The target is Methyltransferase small domain-containing protein, from Nitrospinaceae.

Target sequence: MTTSIFSAPLVIKQSNDGYRHSIEPFLLAYFANLLPGYRILDIGTGCGIIPLLTSIKIKLDEIVAIEIQKPLYDLAVINMSINGILDNVNLCHADFTGPTINPKDGLFDTIISNPPYRKLNTGRMNPNQEKAIARHEISMDLNSLLDKTSSLLKHGGTFIMTYPLLRLNEVQKKLYSNKLFPSRLLYIHGSRDADARIFLIESIKNRKVKCVIEKPLFIYNESGSYSKEMEKIYASFNYFNRTHYIEEE

Starting binder sequence: SKSKKEIIKELYAEFDRLAAEAERRGIGKKLVKKLKHIAKVAREGDFSDDMIINALLGLIKALRKLLA

Folding the sequences together gives this model.
Amino acid sequence: MTTSIFSAPLVIKQSNDGYRHSIEPFLLAYFANLLPGYRILDIGTGCGIIPLLTSIKIKLDEIVAIEIQKPLYDLAVINMSINGILDNVNLCHADFTGPTINPKDGLFDTIISNPPYRKLNTGRMNPNQEKAIARHEISMDLNSLLDKTSSLLKHGGTFIMTYPLLRLNEVQKKLYSNKLFPSRLLYIHGSRDADARIFLIESIKNRKVKCVIEKPLFIYNESGSYSKEMEKIYASFNYFNRTHYIEEE
Amino acid sequence: SKSKKEIIKELYAEFDRLAAEAERRGIGKKLVKKLKHIAKVAREGDFSDDMIINALLGLIKALRKLLA
């Protein structure tokens, strides 16, 4: 019988320009098939939501999480302490493609990423759209992400990512060229009337399998409330029972 | 009737005392270093007083468990 570790406040700082804020980390943590004792890596952890969600869902050996943006890293550090996830979570403030996380220090069972949307041949962007989108896209190149991810995975290890559906074909080709072979694909729709705009994909290192296309996920029902599926995902993390700390300004 | 700033000052003092005790006993060196880093982030960052208080309480709890 576990006492509730979820009675402590979950502190999530939100900004006016909080891009891709909240839902993707829950989808990724739910979609990942984690086993007890896994060693996992969260690339671009932001304010540390995936380390929190995976820590409260399952007993892992270690969670490594890396974030290049100092203000987000600092939030993740504070969230770790506030929520009591101090023992097996290691936060790194660094560029993922740099030397901080290295295969010689051990390989991972699962790697998770919500990478920024980026074109491979980037040109200059317009000011306001560039400000929000390009900072995510400029921070991490997809080819560099996948090459290093593959080097850090155990044989048979899994990589879980989300990306815009528009680029699915490109992502699948790049996964394949990095010996990351798709095994599960999930389309995410805003509502039943909307086309999917993002997907989640699981890939297995060095193991080709038939890719299973999961039933699509709809975030909202027709009334604009969370769908039954999305409520189940949030409930699996005890989200609705948590107290959110209102940040003072 | 203590202000949040006074509470924060007291929590930092308690954290420093417990960390120094762990260092004197030679226990938890890696953990103590990690907790000191978190305390530094809380001090230097742009966080509300409530966030700082809750972070420091988490650190103190971890040190008390180590020293128990």

All structures and all changes in binding described here were predicted by computation, and none was measured.

The first candidate, A20K/K30R/L59G, was favored by the calculation and became the working design. In binder helix 3, Leu59 had only grazed target Ser81, whereas Gly59 formed a backbone hydrogen bond to it, perhaps because losing the side chain allowed a closer approach. Binder Ile38 also gained contact with Ser81. Arg30 in helix 2 just reached target Asn90, and position 20 in helix 1 stayed off the interface. No single replacement could be credited.

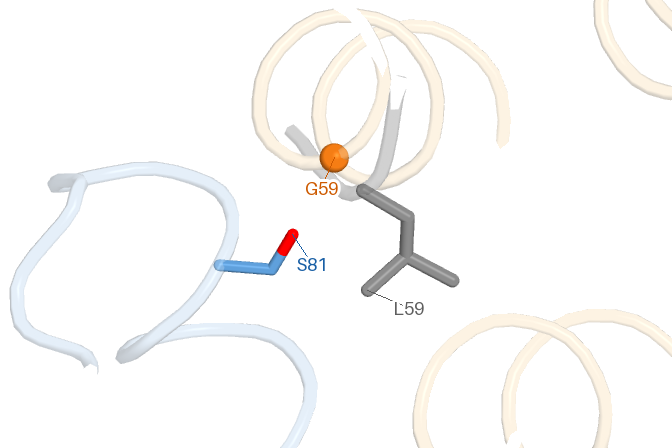
L59G beside target Ser81, with the old side chain in gray, the new residue in orange and the target in blue. Only one of the repeated predictions is pictured each time, with dashes for its possible hydrogen bonds; only those that persist from model to model count as bonds in the text.

L31Y/F47I was strongly disfavored and was dropped. Phe47, in a binder loop, had rested against target Asp74, Leu75 and Ile78, while Leu31 in helix 2 had brushed target Leu86 and Asp87. The candidate could not be placed reliably on the target, so lost aromatic packing and crowding by tyrosine were only possible explanations.

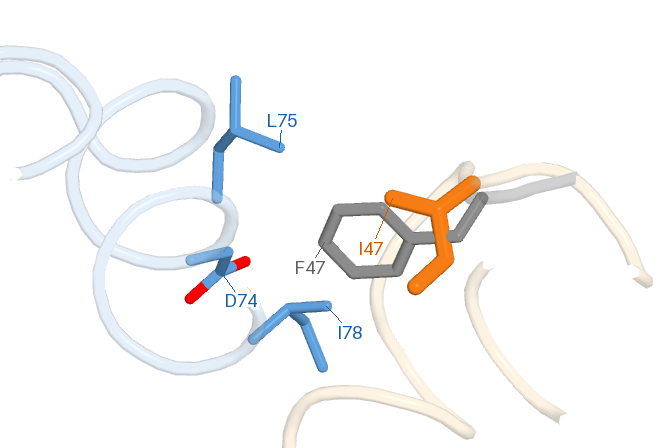
F47I laid onto the earlier design's pose, with target Asp74, Leu75 and Ile78.

L35F was predicted to be neutral, and the working design kept its leucine. The larger ring in helix 2 turned a marginal contact with target Leu86 into a fuller one, and binder Ile38 also reached that residue. Extra hydrophobic contact here brought no evident advantage.

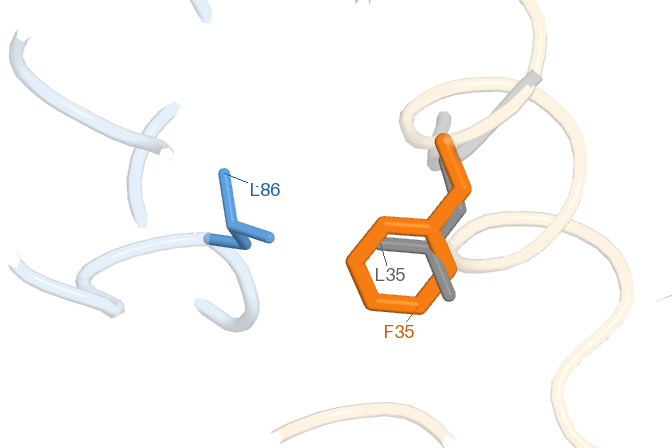
L35F beside target Leu86.

A42V/N54Y/A55I underperformed by a wide margin in silico and gave no dependable pose. In the working design, Ala42 of helix 2 lay at the edge of target Ile78, and Asn54 of helix 3 leaned on target Ile82. Binder Ala55 sat against Ile78, its backbone hydrogen-bonded to target Ser81. All three replacements added bulk, which this closely fitted region may have been unable to accommodate.

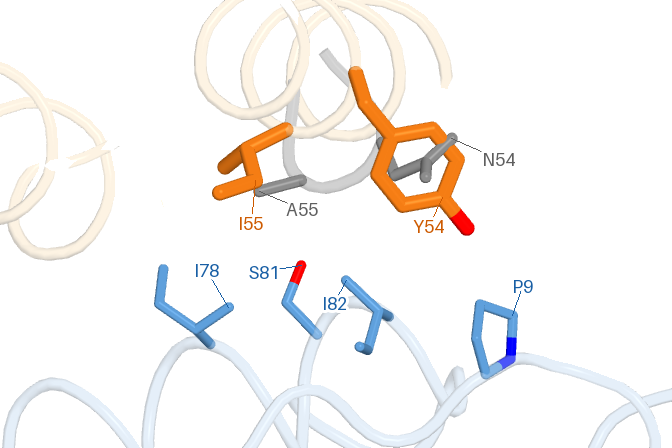
A55I and N54Y with target Pro9, Ile78, Ser81 and Ile82.

Y12N/V41L was predicted to be beneficial, and both replacements were carried forward. In helix 2, Val41 had contacted target Asp74, Val77 and Ile78, while Leu41 kept Asp74 and Ile78. Binder Arg30, Leu31 and Lys34 settled against target Asn90, Asp87 and Leu86, respectively. Hydrogen bonds from binder Lys34 to the Asp87 backbone and from binder His37 to target Tyr73 disappeared, as did the contact of binder Ile38 with target Ser81. Leucine, longer and more helix-friendly than valine, may have reseated the helix, but its effect was not separated from that of Y12N, away from the interface in helix 1.

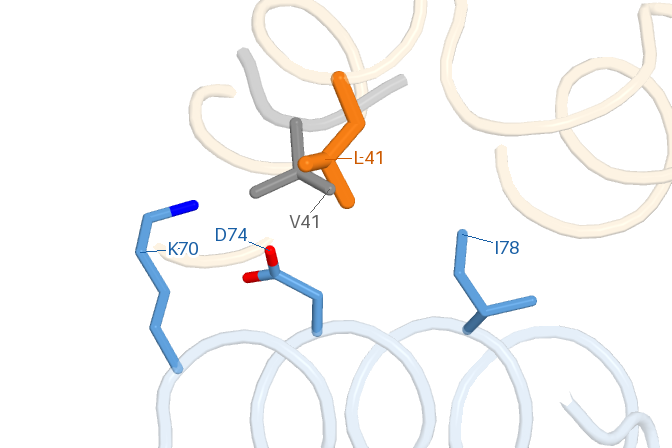
V41L with target Lys70, Asp74 and Ile78, the old binder laid onto the new pose.

The calculation strongly disfavored R30G/L31M/I52V, for which no trustworthy complex emerged. Binder Arg30 had lain against target Asn90, and binder Leu31 against target Leu86 and Asp87; Ile52 in helix 3 had only skimmed target Ile78. Glycine removed a contacting side chain and may have loosened helix 2, although either accompanying replacement could have contributed.

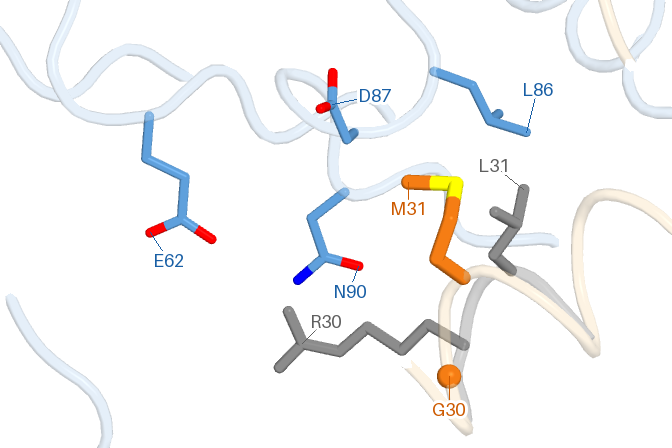
L31M and R30G with target Glu62, Leu86, Asp87 and Asn90.

R30F/E44H underperformed the working design in silico. Arg30 had contacted target Asn90 and Glu44 had just reached target Lys70, but neither new residue in helix 2 held a lasting contact. Binder Met51 also moved from target Lys13 to Val11. Both replacements removed a charge beside polar target residues, a plausible cost that could not be divided between them.

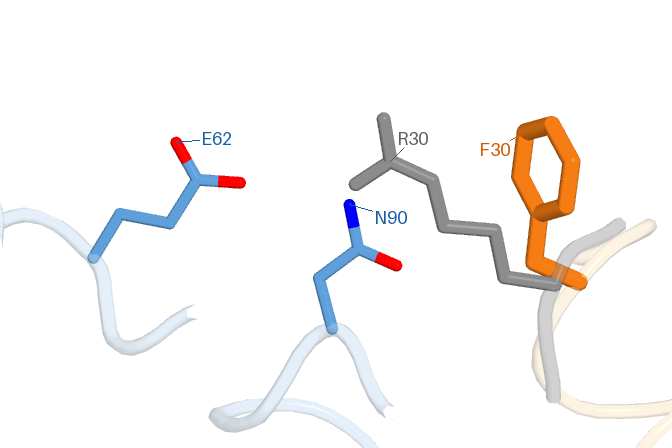
R30F with target Glu62 and Asn90.

L41V/K61A was predicted to be highly deleterious. Binder Val41 regained target Val77, and the pose shifted: some earlier interactions returned, including the hydrogen bond from binder His37 to target Tyr73, but binder Arg30 and Leu31 lost their packing against target Asn90, Leu86 and Asp87. This supported the idea that Leu41 helped seat helix 2. Position 61 in helix 3 had no persistent target contact with either residue, though an indirect effect remained possible.

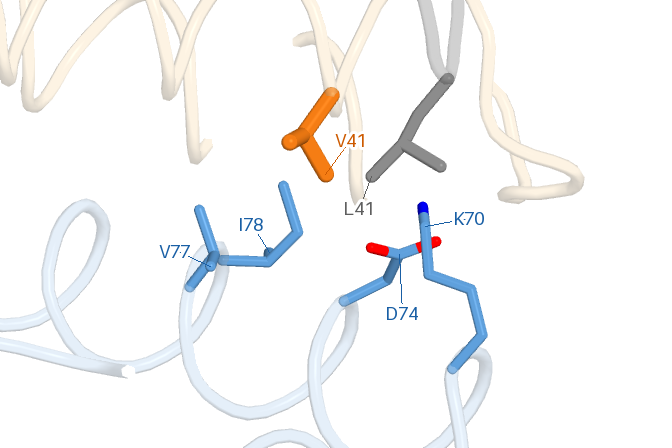
L41V with target Lys70, Asp74, Val77 and Ile78.

F15A outperformed the working design in silico and was adopted. Neither phenylalanine nor alanine at this helix 1 position engaged the target, while binder Met51 exchanged target Lys13 for Val11. The same exchange had occurred in the disfavored R30F/E44H, so the contacts did not explain the gain. Removing a large ring may have altered how the binder's helices fitted together.

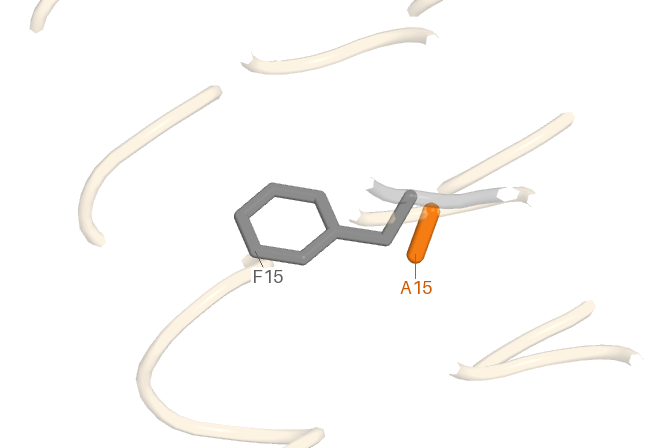
F15A, with no target residue close enough to be drawn.

R30W/L41A/K65V was heavily disfavored by the calculation, and its placement on the target was uncertain. Binder Arg30 had been hydrogen-bonding to the backbone of target Asp87 as well as touching Asn90, a role that rigid tryptophan would probably fill poorly. Alanine lacked the reach with which binder Leu41 covered target Asp74 and Ile78. Either loss could have mattered; Lys65 in helix 3 had made no stable target contact.

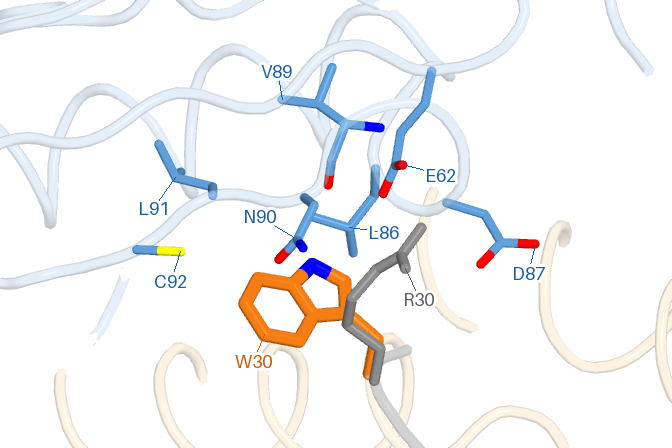
R30W laid onto the earlier design's pose, with target residues including Glu62, Leu86, Asp87 and Asn90.

F47V was predicted to be strongly deleterious. Where the phenylalanine in the binder's loop had spanned target Asp74, Leu75 and Ile78, valine reached only Ile78. This single replacement isolated the importance of position 47. The patch appeared to need a broad side chain, consistent with the earlier candidate that carried isoleucine there.

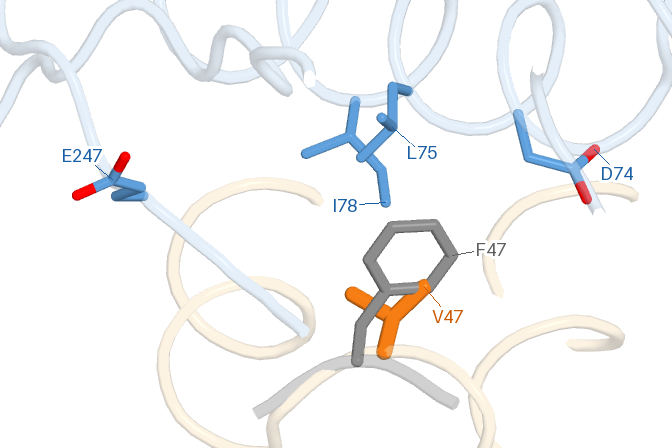
F47V with target Asp74, Leu75, Ile78 and Glu247.

In silico, K34I/H37N greatly underperformed. In helix 2, Lys34 had stretched across target Leu86 and Leu91, whereas isoleucine kept only Leu86. Binder Asn37 retained the histidine's hydrogen bond to target Asp74 and added one to Lys70, but gave up the ring's packing against Tyr73 and Val77. Binder Arg30 and Leu31 lost their interactions with target Asp87, and binder Glu44 lost its salt bridge to Lys70. New polar links, from binder Asp46 to target Lys13 and binder Lys65 to Asp87, apparently did not compensate.

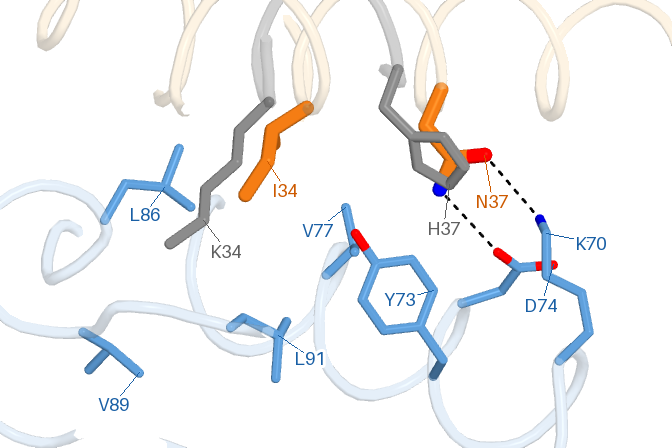
K34I and H37N with target Lys70, Tyr73, Asp74, Val77, Leu86, Val89 and Leu91.

The calculation disfavored A13E/R30K/N54Q. Binder Lys30 preserved the positive charge, yet lost the hydrogen bond to the backbone of target Asp87 and scarcely reached Asn90. Binder Gln54 contacted target Ile82 as asparagine had, and position 13 in helix 1 remained off the interface. This suggested that arginine's reach and guanidinium group mattered beyond charge alone, although R30K was not tested separately.

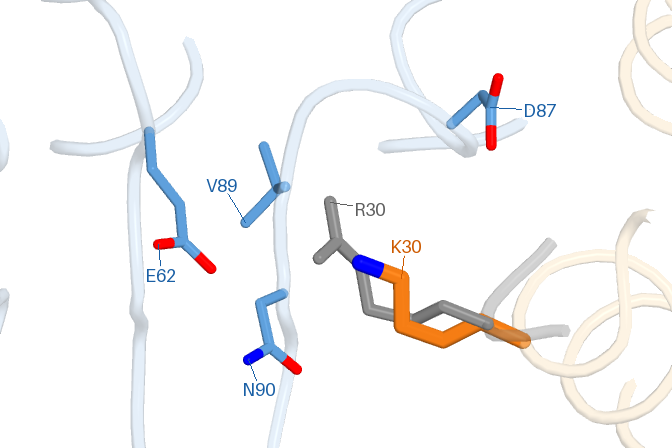
R30K with target Glu62, Asp87, Val89 and Asn90.

I38V/M51L was predicted to be deleterious by a large margin. Shortening Ile38 in helix 2 reduced its packing against target Val77 to glancing contacts with Val77 and Ser81. In helix 3, Leu51 lay on target Ile78 and Ile82 instead of reaching Val11 as methionine had. The salt bridge from binder Glu44 to target Lys70 also vanished. Both replacements preserved hydrophobicity, so length and shape were the likelier issue.

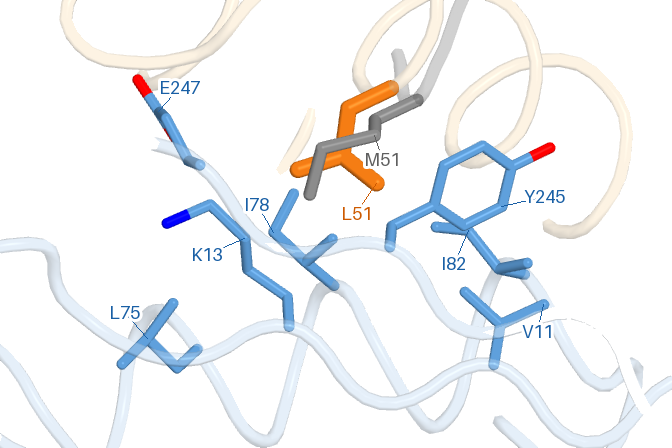
M51L with target residues including Val11, Lys13, Ile78 and Ile82.

L41M/K65W was strongly disfavored by the calculation. Binder Met41 kept leucine's contacts with target Asp74 and Ile78 and added Val77, while binder Glu44 lost its salt bridge to target Lys70. As with valine, reaching Val77 from position 41 did not signal an improvement. Neither lysine nor tryptophan at binder position 65 consistently touched the target, and the contacts did not fully account for so large a drop.

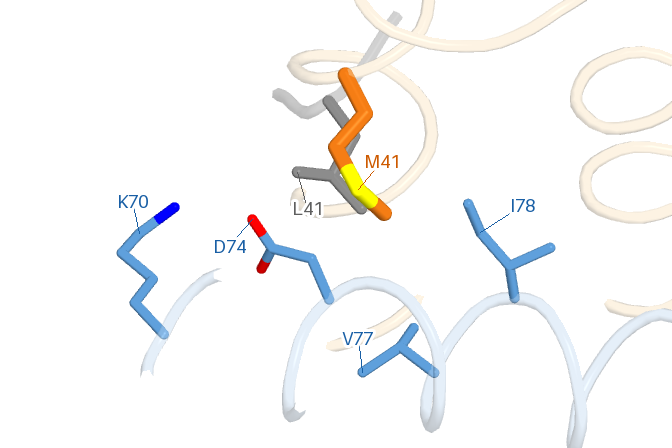
L41M with target Lys70, Asp74, Val77 and Ile78.

The best design overall carried Y12N/F15A/A20K/K30R/V41L/L59G. It far outperformed the starting binder in silico, and its interface was predicted with confidence.

Final binder sequence: SKSKKEIIKELNAEADRLAKEAERRGIGKRLVKKLKHIAKLAREGDFSDDMIINALLGGIKALRKLLA

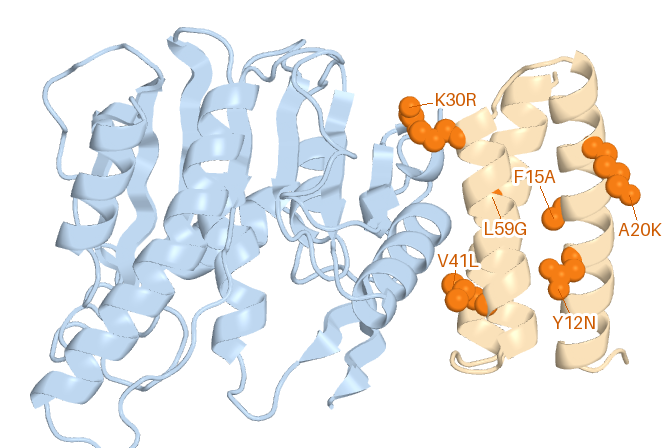
The whole final complex, with the target in pale blue, the binder in pale orange and side chains that differ from the start as orange spheres.

For this target, the predictions favored a binder that covered the surface around target Tyr73, Asp74, Leu75, Val77 and Ile78 with closely fitted side chains. The clearest requirement was a broad residue such as phenylalanine at binder position 47. Evidence from combined replacements also supported leucine at 41, isoleucine at 38, and histidine at 37, which could both pack and hydrogen-bond. Toward one end of helix 2, the preferred binder used Arg30, Leu31 and the long chain of Lys34 to engage target Leu86, Asp87, Asn90 and Leu91; at the other, binder Glu44 paired with target Lys70. In helix 3, it placed Met51 on target Val11, Asn54 on target Ile82, and the small Ala55 and Gly59 where their backbones could hydrogen-bond to target Ser81. Away from the interface, alanine was favored over phenylalanine at binder position 15.

The predictions argued against shrinking binder Phe47. Less directly, because the replacements came in groups, they argued against replacing binder Arg30 or Leu41, shortening the side chains at 34, 37, 38 and 51, or adding bulk at 42, 54 and 55.